Q: What surface of the target does the binder cover?

A: It covers a patch of strands and loops on a Rieske (2Fe-2S) protein from Hydrogenophaga, where charged side chains lie beside histidines and nonpolar residues. All structures and binding outcomes here are computational predictions, computed rather than measured.

Q: The binder is an antibody Fv, numbered sequentially along each chain. These are the sequences.

Target: MTDWVDAGDASRLDAAGRTLVRIQGHQIVVFRSADTLHAIDDSCPHSGASLCTGRLDDSGHVKCPAHGLRFRLSDGRMAGSPKGAAALTARVYPVRVSDGVIQIQLGGDGG

Starting design, our initial reference: VH: EVQLVESGGGLVQPGGSLRLSCAASGFTSSKYAMTWVRQAPGKGLEWVSVILDGGLTFYADSVKGRFTISRHNSKNTLFLQMNSLRAEDTAVYYCARVQKQMYMDVWGQGTTVTVSS VL: DIQMTQSPSSLSASVGDRVTITCRASQSIYDDLNWYQQKPGKAPKLLIFAASKLHTGAPSRFSGSGSGTDFTLTISSLQPEDFATYYCQQYFDATSITFGQGTKLEIK

In silico complex, binder last:
């Protein structure tokens, strides 16, 4: 069973299209991209640097500020030409807005 | 002072192997991404490989499967193992320190690899 | 791969001239562009990072501009020691770094 957890008022997205949330020991950044919400671990899977501070591009990727690895917001896959087993994936979470509140599913693998 | 010194270049026959070393001093190389860049005689710069501070590696298509970048943290040394060498691998090989934003702020003076019968 | 095309391939100029070298990317790379100077027989040296930021120790006569696909390196008043080849380098794709083919600057 996977519950939706309240992650704060959706108005937090108004200024910059992103907000960092801490819920149940997770640090997750919520991005608005192309009118769609995405929730992704804030910690870059390579370096631990904050993805909340990363550049969001027009193709729906966030760029880690440390060494510029880019992760697709829809599934967390690393962009570029990585080898299969060496490729990194950032964890993504289901996210929605219900009655003006951001909600995130923390259970399972996000899949 | 921050320095990088390459070694291990030389003359080798096609199909042979060489291992290049890059000794770092004045900084802890494991805290940085490190890269190899080569330059064939009379040609431009060509990126070869990078190892990130977390250990993740990437390779140019021209060397993928033949070259391996690695490092030995206690020796503060970067390596490039080059196998199945070809004439087109003939170049000066530079190692460089990579800062955030993937710029190469410290370079060695290079080591020459010649692949010839 | 992101292709980086420099123009011109070579040029000659006189001491004191203002020199402009361009670099074009095959897709938008935002400002993920660096410039290097290389003198014959020497390792490259970083001049500019993030398209426009002057590296510490680079002479202030060098400047960089541009974003997206079109970038420019400018030398405001050419000096004899600026005789070199200049390379741009993208890092938008950190998994496949590419350099431009180089621009050779000769002093008349």

How do they meet?

A: Heavy CDR-H2 lies over target His46, His67 and Leu69. Light CDR-L1 faces target Arg55, Asp57 and Lys63, while CDR-L3 reaches Gly68, Arg70 and the loop around Gly80.

Q: What happens with light F92L + A94G?

A: The modelled interaction gets weaker. In the reference, light Phe92 rests against target Arg70 and light Ala94 against target Gly68. Both substitutions remove nonpolar surface, which may loosen the fit, but the variant cannot be placed reliably.

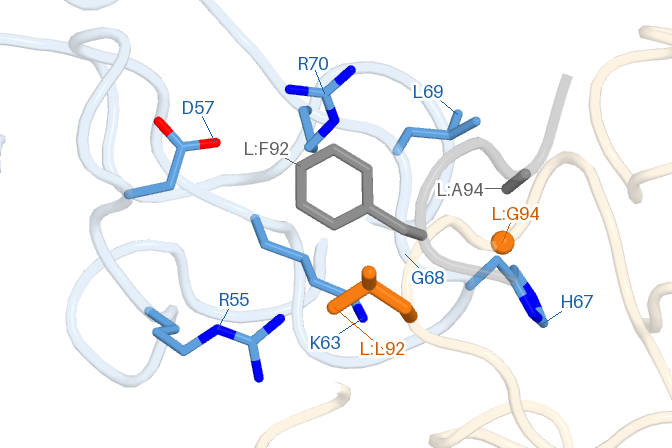
Light F92L + A94G near target Gly68 and Arg70, with old side chains gray, new ones orange and target residues blue. Each close-up shows one of several predicted models, with close polar atoms joined by dashes; only those that persist from model to model count as bonds in the text.

Q: And heavy G54R + light D32N?

A: The calculation strongly disfavors it, and its position is uncertain. Heavy Gly54 only grazes target His46, whereas light Asp32 forms salt bridges with target Arg55 and Lys63. Neutral asparagine cannot form those, though the bulky arginine may also contribute.

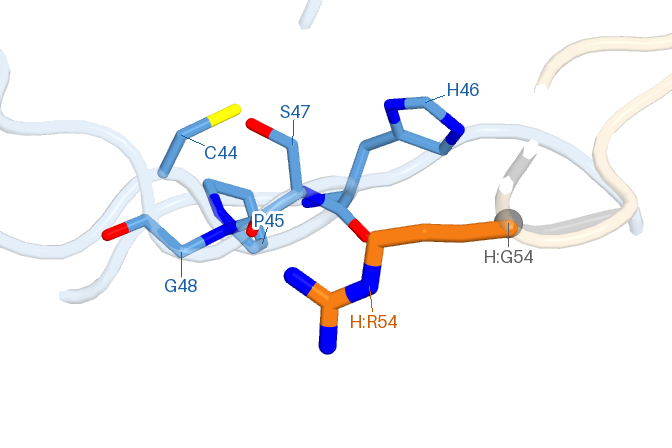
Heavy G54R near target Pro45 and His46, overlaid on the reference pose.

Q: What about heavy T57S?

A: It scores about level with the reference. Neither threonine nor serine holds a steady target contact here, so the missing methyl seems unimportant. Heavy Lys64 also leaves target Lys83, at no apparent cost.

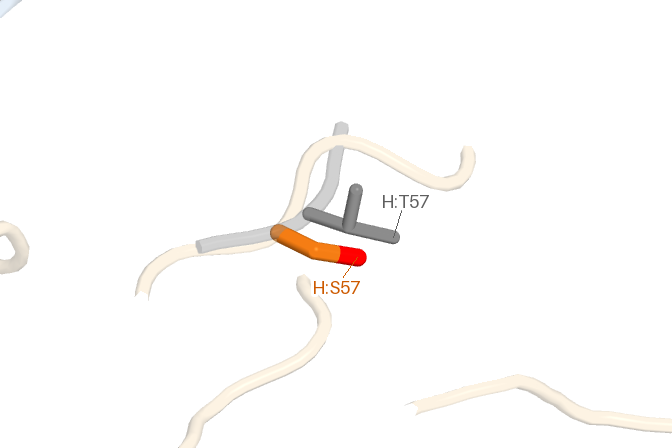
Heavy T57S, with no target residue near enough to draw.

Q: How does light Y30D fare?

A: The modelled interaction gets much weaker, with no dependable pose. Light Tyr30 lies against target Arg55 and Asp57 and hydrogen-bonds to the backbone of Asp58. Aspartate probably lacks the reach and surface for this, and brings negative charge toward acidic neighbors.

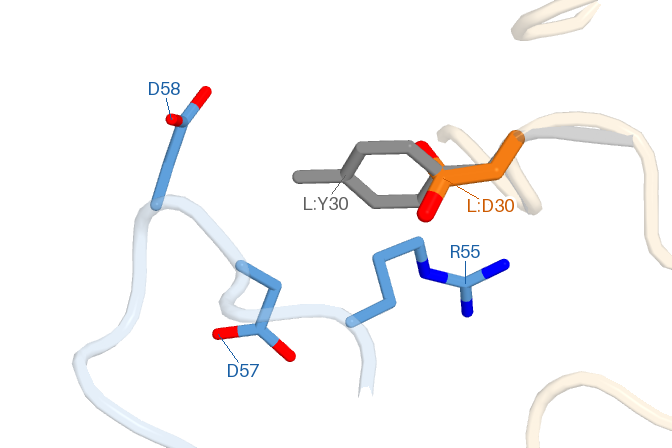
Light Y30D by target Arg55, Asp57 and Asp58, overlaid on the reference pose.

Q: What does light F92W do?

A: It scores far below the reference. Tryptophan is still aromatic, but its larger ring may not fit where phenylalanine meets target Arg70. Without a trustworthy pose, that remains an inference.

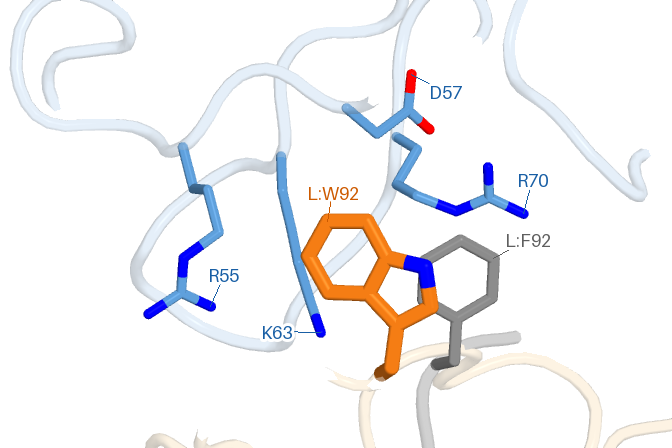
Light F92W among target Arg55, Asp57, Lys63 and Arg70.

Q: And heavy M102V?

A: The calculation has no real preference. Methionine and valine alike only brush target His67, suggesting that this CDR-H3 side chain contributes little. Elsewhere, heavy Leu52 gains contact with target His67, and light Thr95 loses contact with target Gly80.

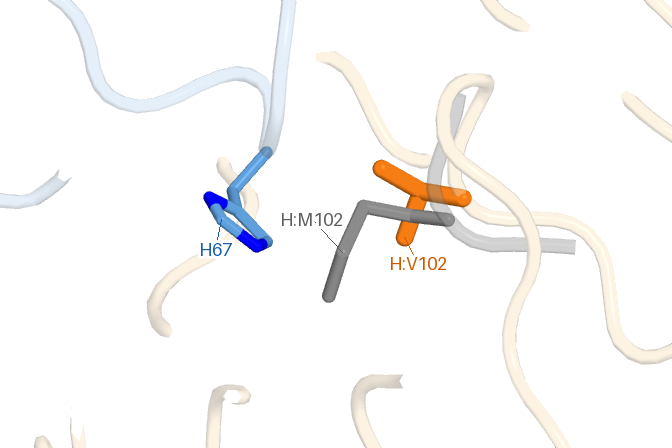
Heavy M102V beside target His67.

Q: What about light F92E?

A: It is heavily disfavored by the calculation. Glutamate could in principle pair with target Arg70, yet no convincing arrangement emerges. The flat face of phenylalanine apparently suits that arginine better than an opposite charge does.

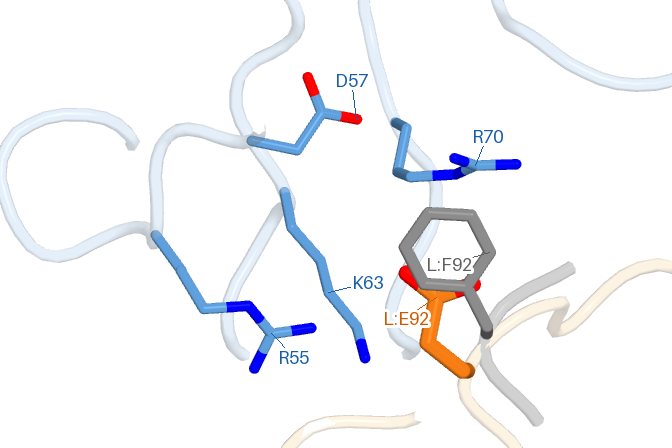
Light F92E with target Arg55, Lys63 and Arg70.

Q: How does heavy L52S + light D31E compare?

A: This variant falls far below the reference and has no settled pose. Serine gives up the bulk that heavy Leu52 sets against target His46 and Leu69. Glutamate lengthens light Asp31, perhaps disturbing its salt bridge with target Arg55. Either could be responsible.

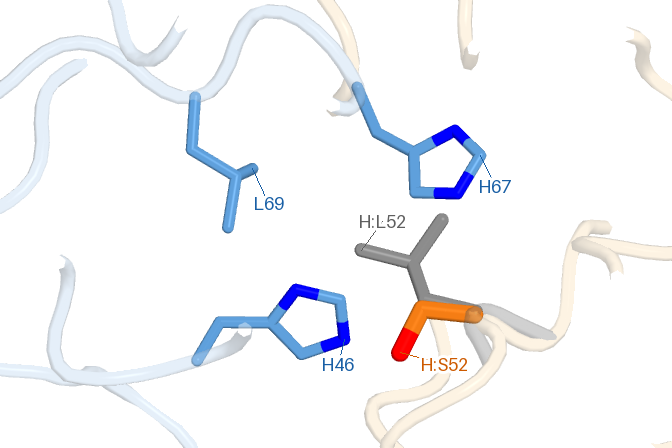
Heavy L52S near target His46, His67 and Leu69, overlaid on the reference pose.

Q: And heavy M102Q + light D32V?

A: The modelled interaction weakens sharply, leaving the placement unclear. Valine cannot replace the salt bridges from light Asp32 to target Arg55 and Lys63. That seems the likelier cause, since heavy Met102 hardly meets target His67, but the substitutions are not separated.

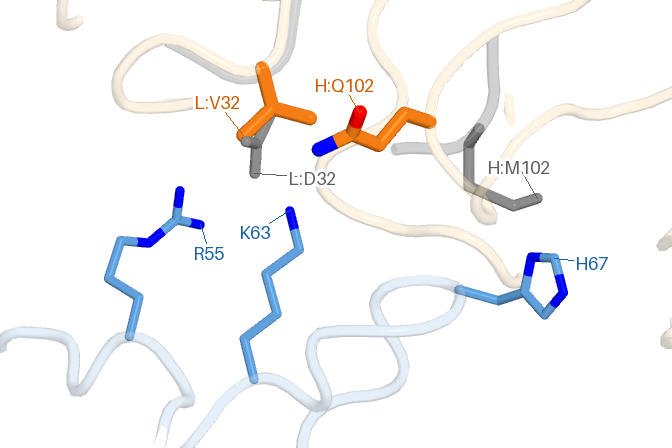
Light D32V + heavy M102Q near target Arg55, Lys63 and His67, overlaid on the reference pose.

Q: What follows from heavy D53T?

A: The modelled interaction is essentially unchanged. Heavy Asp53 hydrogen-bonds to target His67, while threonine makes a backbone hydrogen bond to target His46 instead, so the charge looks dispensable. Heavy Phe58 and Tyr59 also pick up target Ser81 and Lys83, respectively.

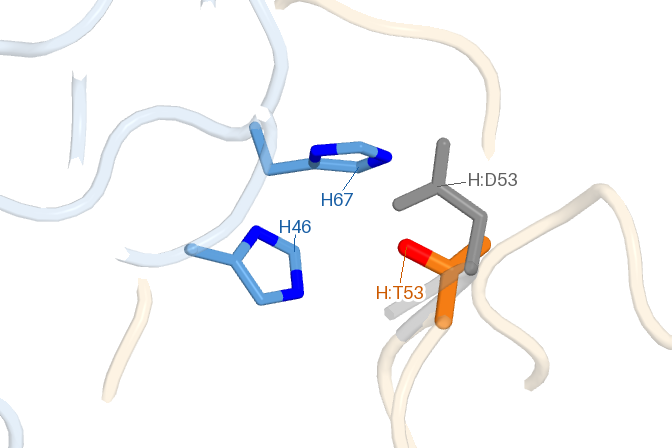
Heavy D53T with target His46 and His67.

Q: What about light F92I + T95V?

A: The calculation disfavors it. Light Ile92 makes a backbone hydrogen bond to target Lys63 but loses the packing on target Arg70. Light Val95 still touches target Gly80 but, lacking threonine's hydroxyl, drops the hydrogen bond to Ser81's backbone. A new salt bridge from light Asp93 to target Arg70 evidently does not compensate.

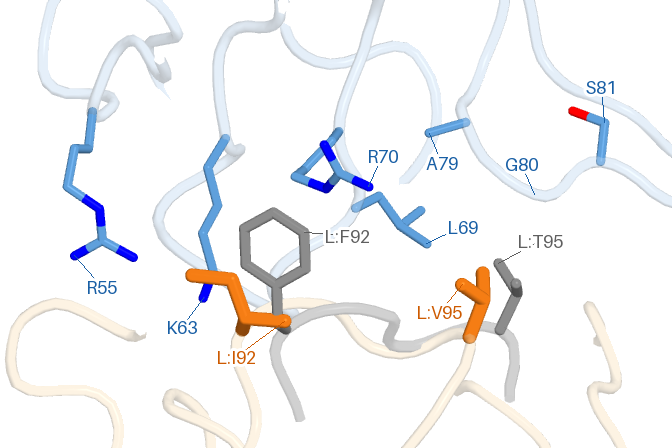
Light F92I + T95V near target Lys63, Arg70, Gly80 and Ser81.

Q: And heavy G54K + light A94V?

A: The modelled interaction gets stronger, and this variant becomes the reference. Heavy Lys54 lies against target His46, which glycine only skimmed. Light Val94 keeps alanine's contact with target Gly68 and extends to Leu69. Both plausibly fill spare room, and neither can take sole credit.

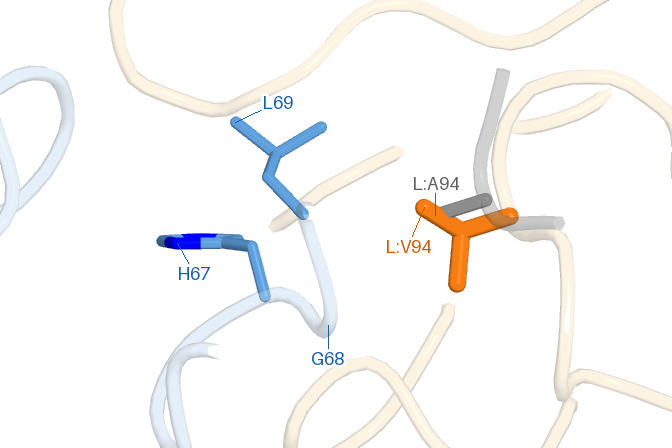
Light A94V beside target His67, Gly68 and Leu69.

Q: What does light Y30R + D32E do?

A: It scores far below the new reference. Light Arg30 still touches target Arg55 and hydrogen-bonds to Leu56's backbone, but loses tyrosine's contacts with Asp57 and Asp58. It also puts positive charge near target Arg55 and Lys63. Light Glu32 preserves the salt bridges to those residues, so suspicion falls mainly on Arg30.

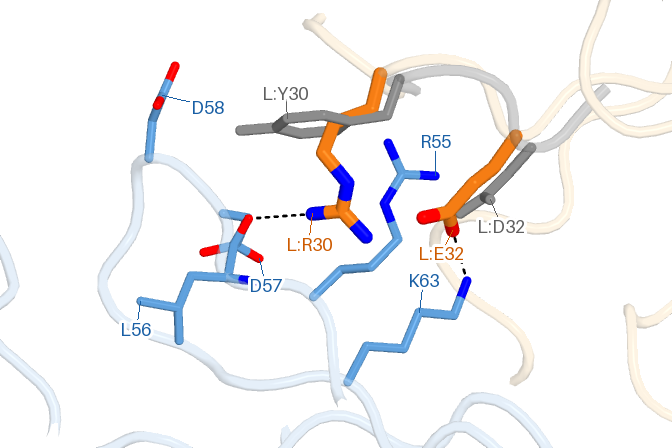
Light Y30R + D32E among target Arg55, Leu56, Asp57, Asp58 and Lys63.

Q: And heavy T57S + light D32N?

A: The modelled interaction gets weaker. Light Asn32 offers only a hydrogen bond to target Lys63 in place of aspartate's salt bridges. T57S was neutral earlier, which points to the lost charge. However, heavy Thr57 in this reference hydrogen-bonds to target Gly84's backbone, and serine loses that bond.

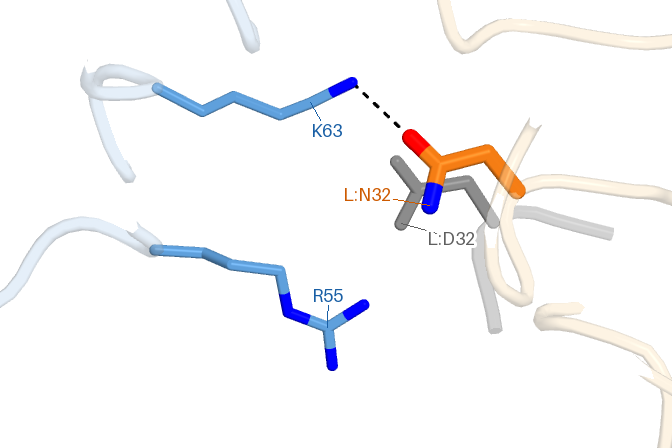
Light D32N facing target Arg55 and Lys63.

Q: How does heavy Y59H fare?

A: It scores roughly the same as the reference. Neither ring keeps a lasting contact with the target, which may explain the indifference.

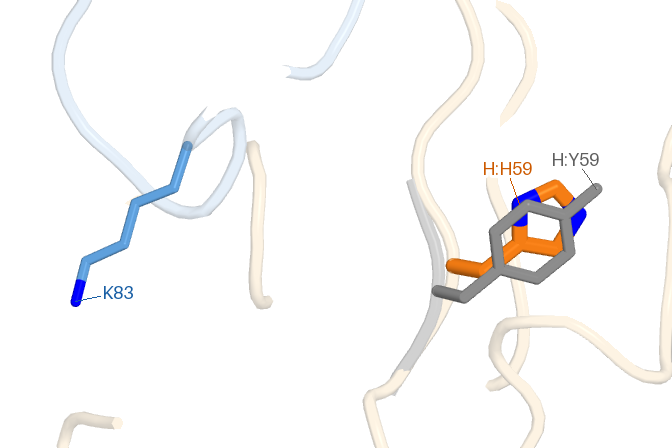
Heavy Y59H near target Lys83.

Q: What about heavy L52F?

A: It is neither favored nor disfavored by the calculation. Phenylalanine retains leucine's contacts with target His46 and Leu69 and adds His67. There seems to be room for a ring, but no reward for it.

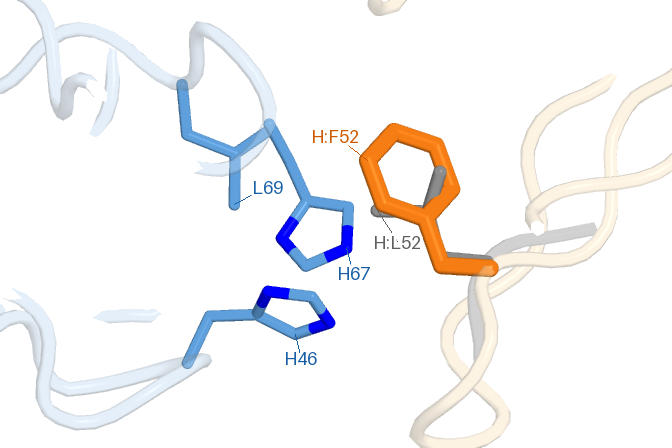
Heavy L52F with target His46, His67 and Leu69.

Q: And heavy D53P?

A: The calculation favors it, making it the reference. Heavy Pro53 trades aspartate's hydrogen bond to target His67 for packing against that ring, and makes a backbone hydrogen bond to target His46. Threonine made such a bond without benefit, so proline's packing or rigidity may be what helps. Heavy Leu56 also gains target Leu69, while heavy Lys54 leaves target His46.

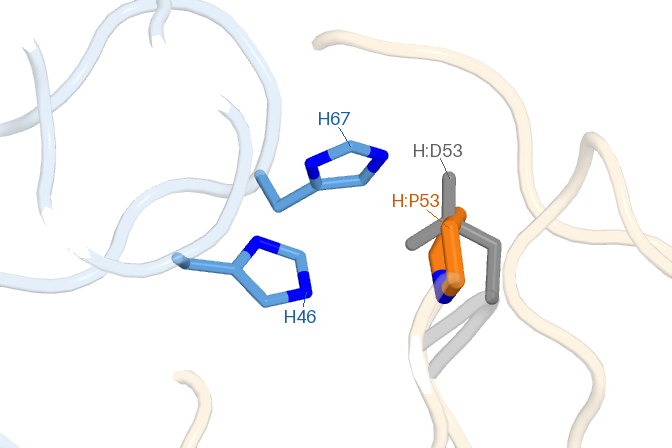
Heavy D53P beside target His46 and His67.

Q: Which design comes out best overall?

A: The one carrying heavy D53P + G54K and light A94V. It scores far above the start, and its interface is predicted with confidence.

Final design: VH: EVQLVESGGGLVQPGGSLRLSCAASGFTSSKYAMTWVRQAPGKGLEWVSVILPKGLTFYADSVKGRFTISRHNSKNTLFLQMNSLRAEDTAVYYCARVQKQMYMDVWGQGTTVTVSS VL: DIQMTQSPSSLSASVGDRVTITCRASQSIYDDLNWYQQKPGKAPKLLIFAASKLHTGAPSRFSGSGSGTDFTLTISSLQPEDFATYYCQQYFDVTSITFGQGTKLEIK

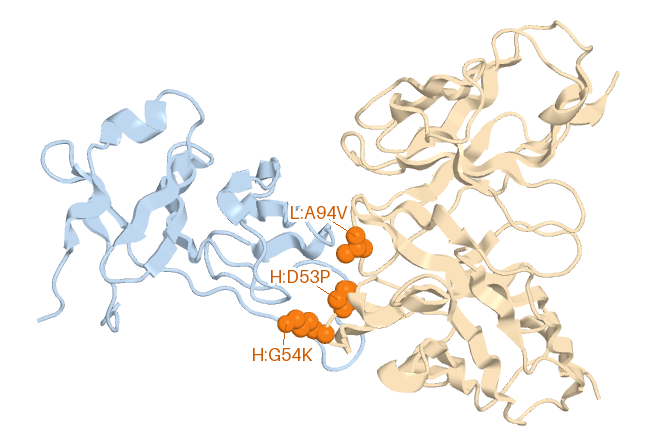
The final complex, with the target pale blue, the binder pale orange and side chains that differ from the start as orange spheres.

Q: What does this target want from a binder?

A: Around target Arg55 and Lys63, the predictions favor light Tyr30 together with the acidic Asp31 and Asp32. They favor phenylalanine at light 92 against target Arg70, and variants with light Val94 over target Gly68 and Leu69 and light Thr95 bonding to target Ser81.

Around target His46, His67 and Leu69, they favor nonpolar packing, with leucine or phenylalanine at heavy 52 and proline at heavy 53. Heavy Leu56 and Phe58 complete that surface but are never varied, and the value of heavy Lys54 remains uncertain.

The predictions argue against putting a charge at light 30, neutralizing light 32 or replacing light Phe92, though much of that evidence comes from paired substitutions.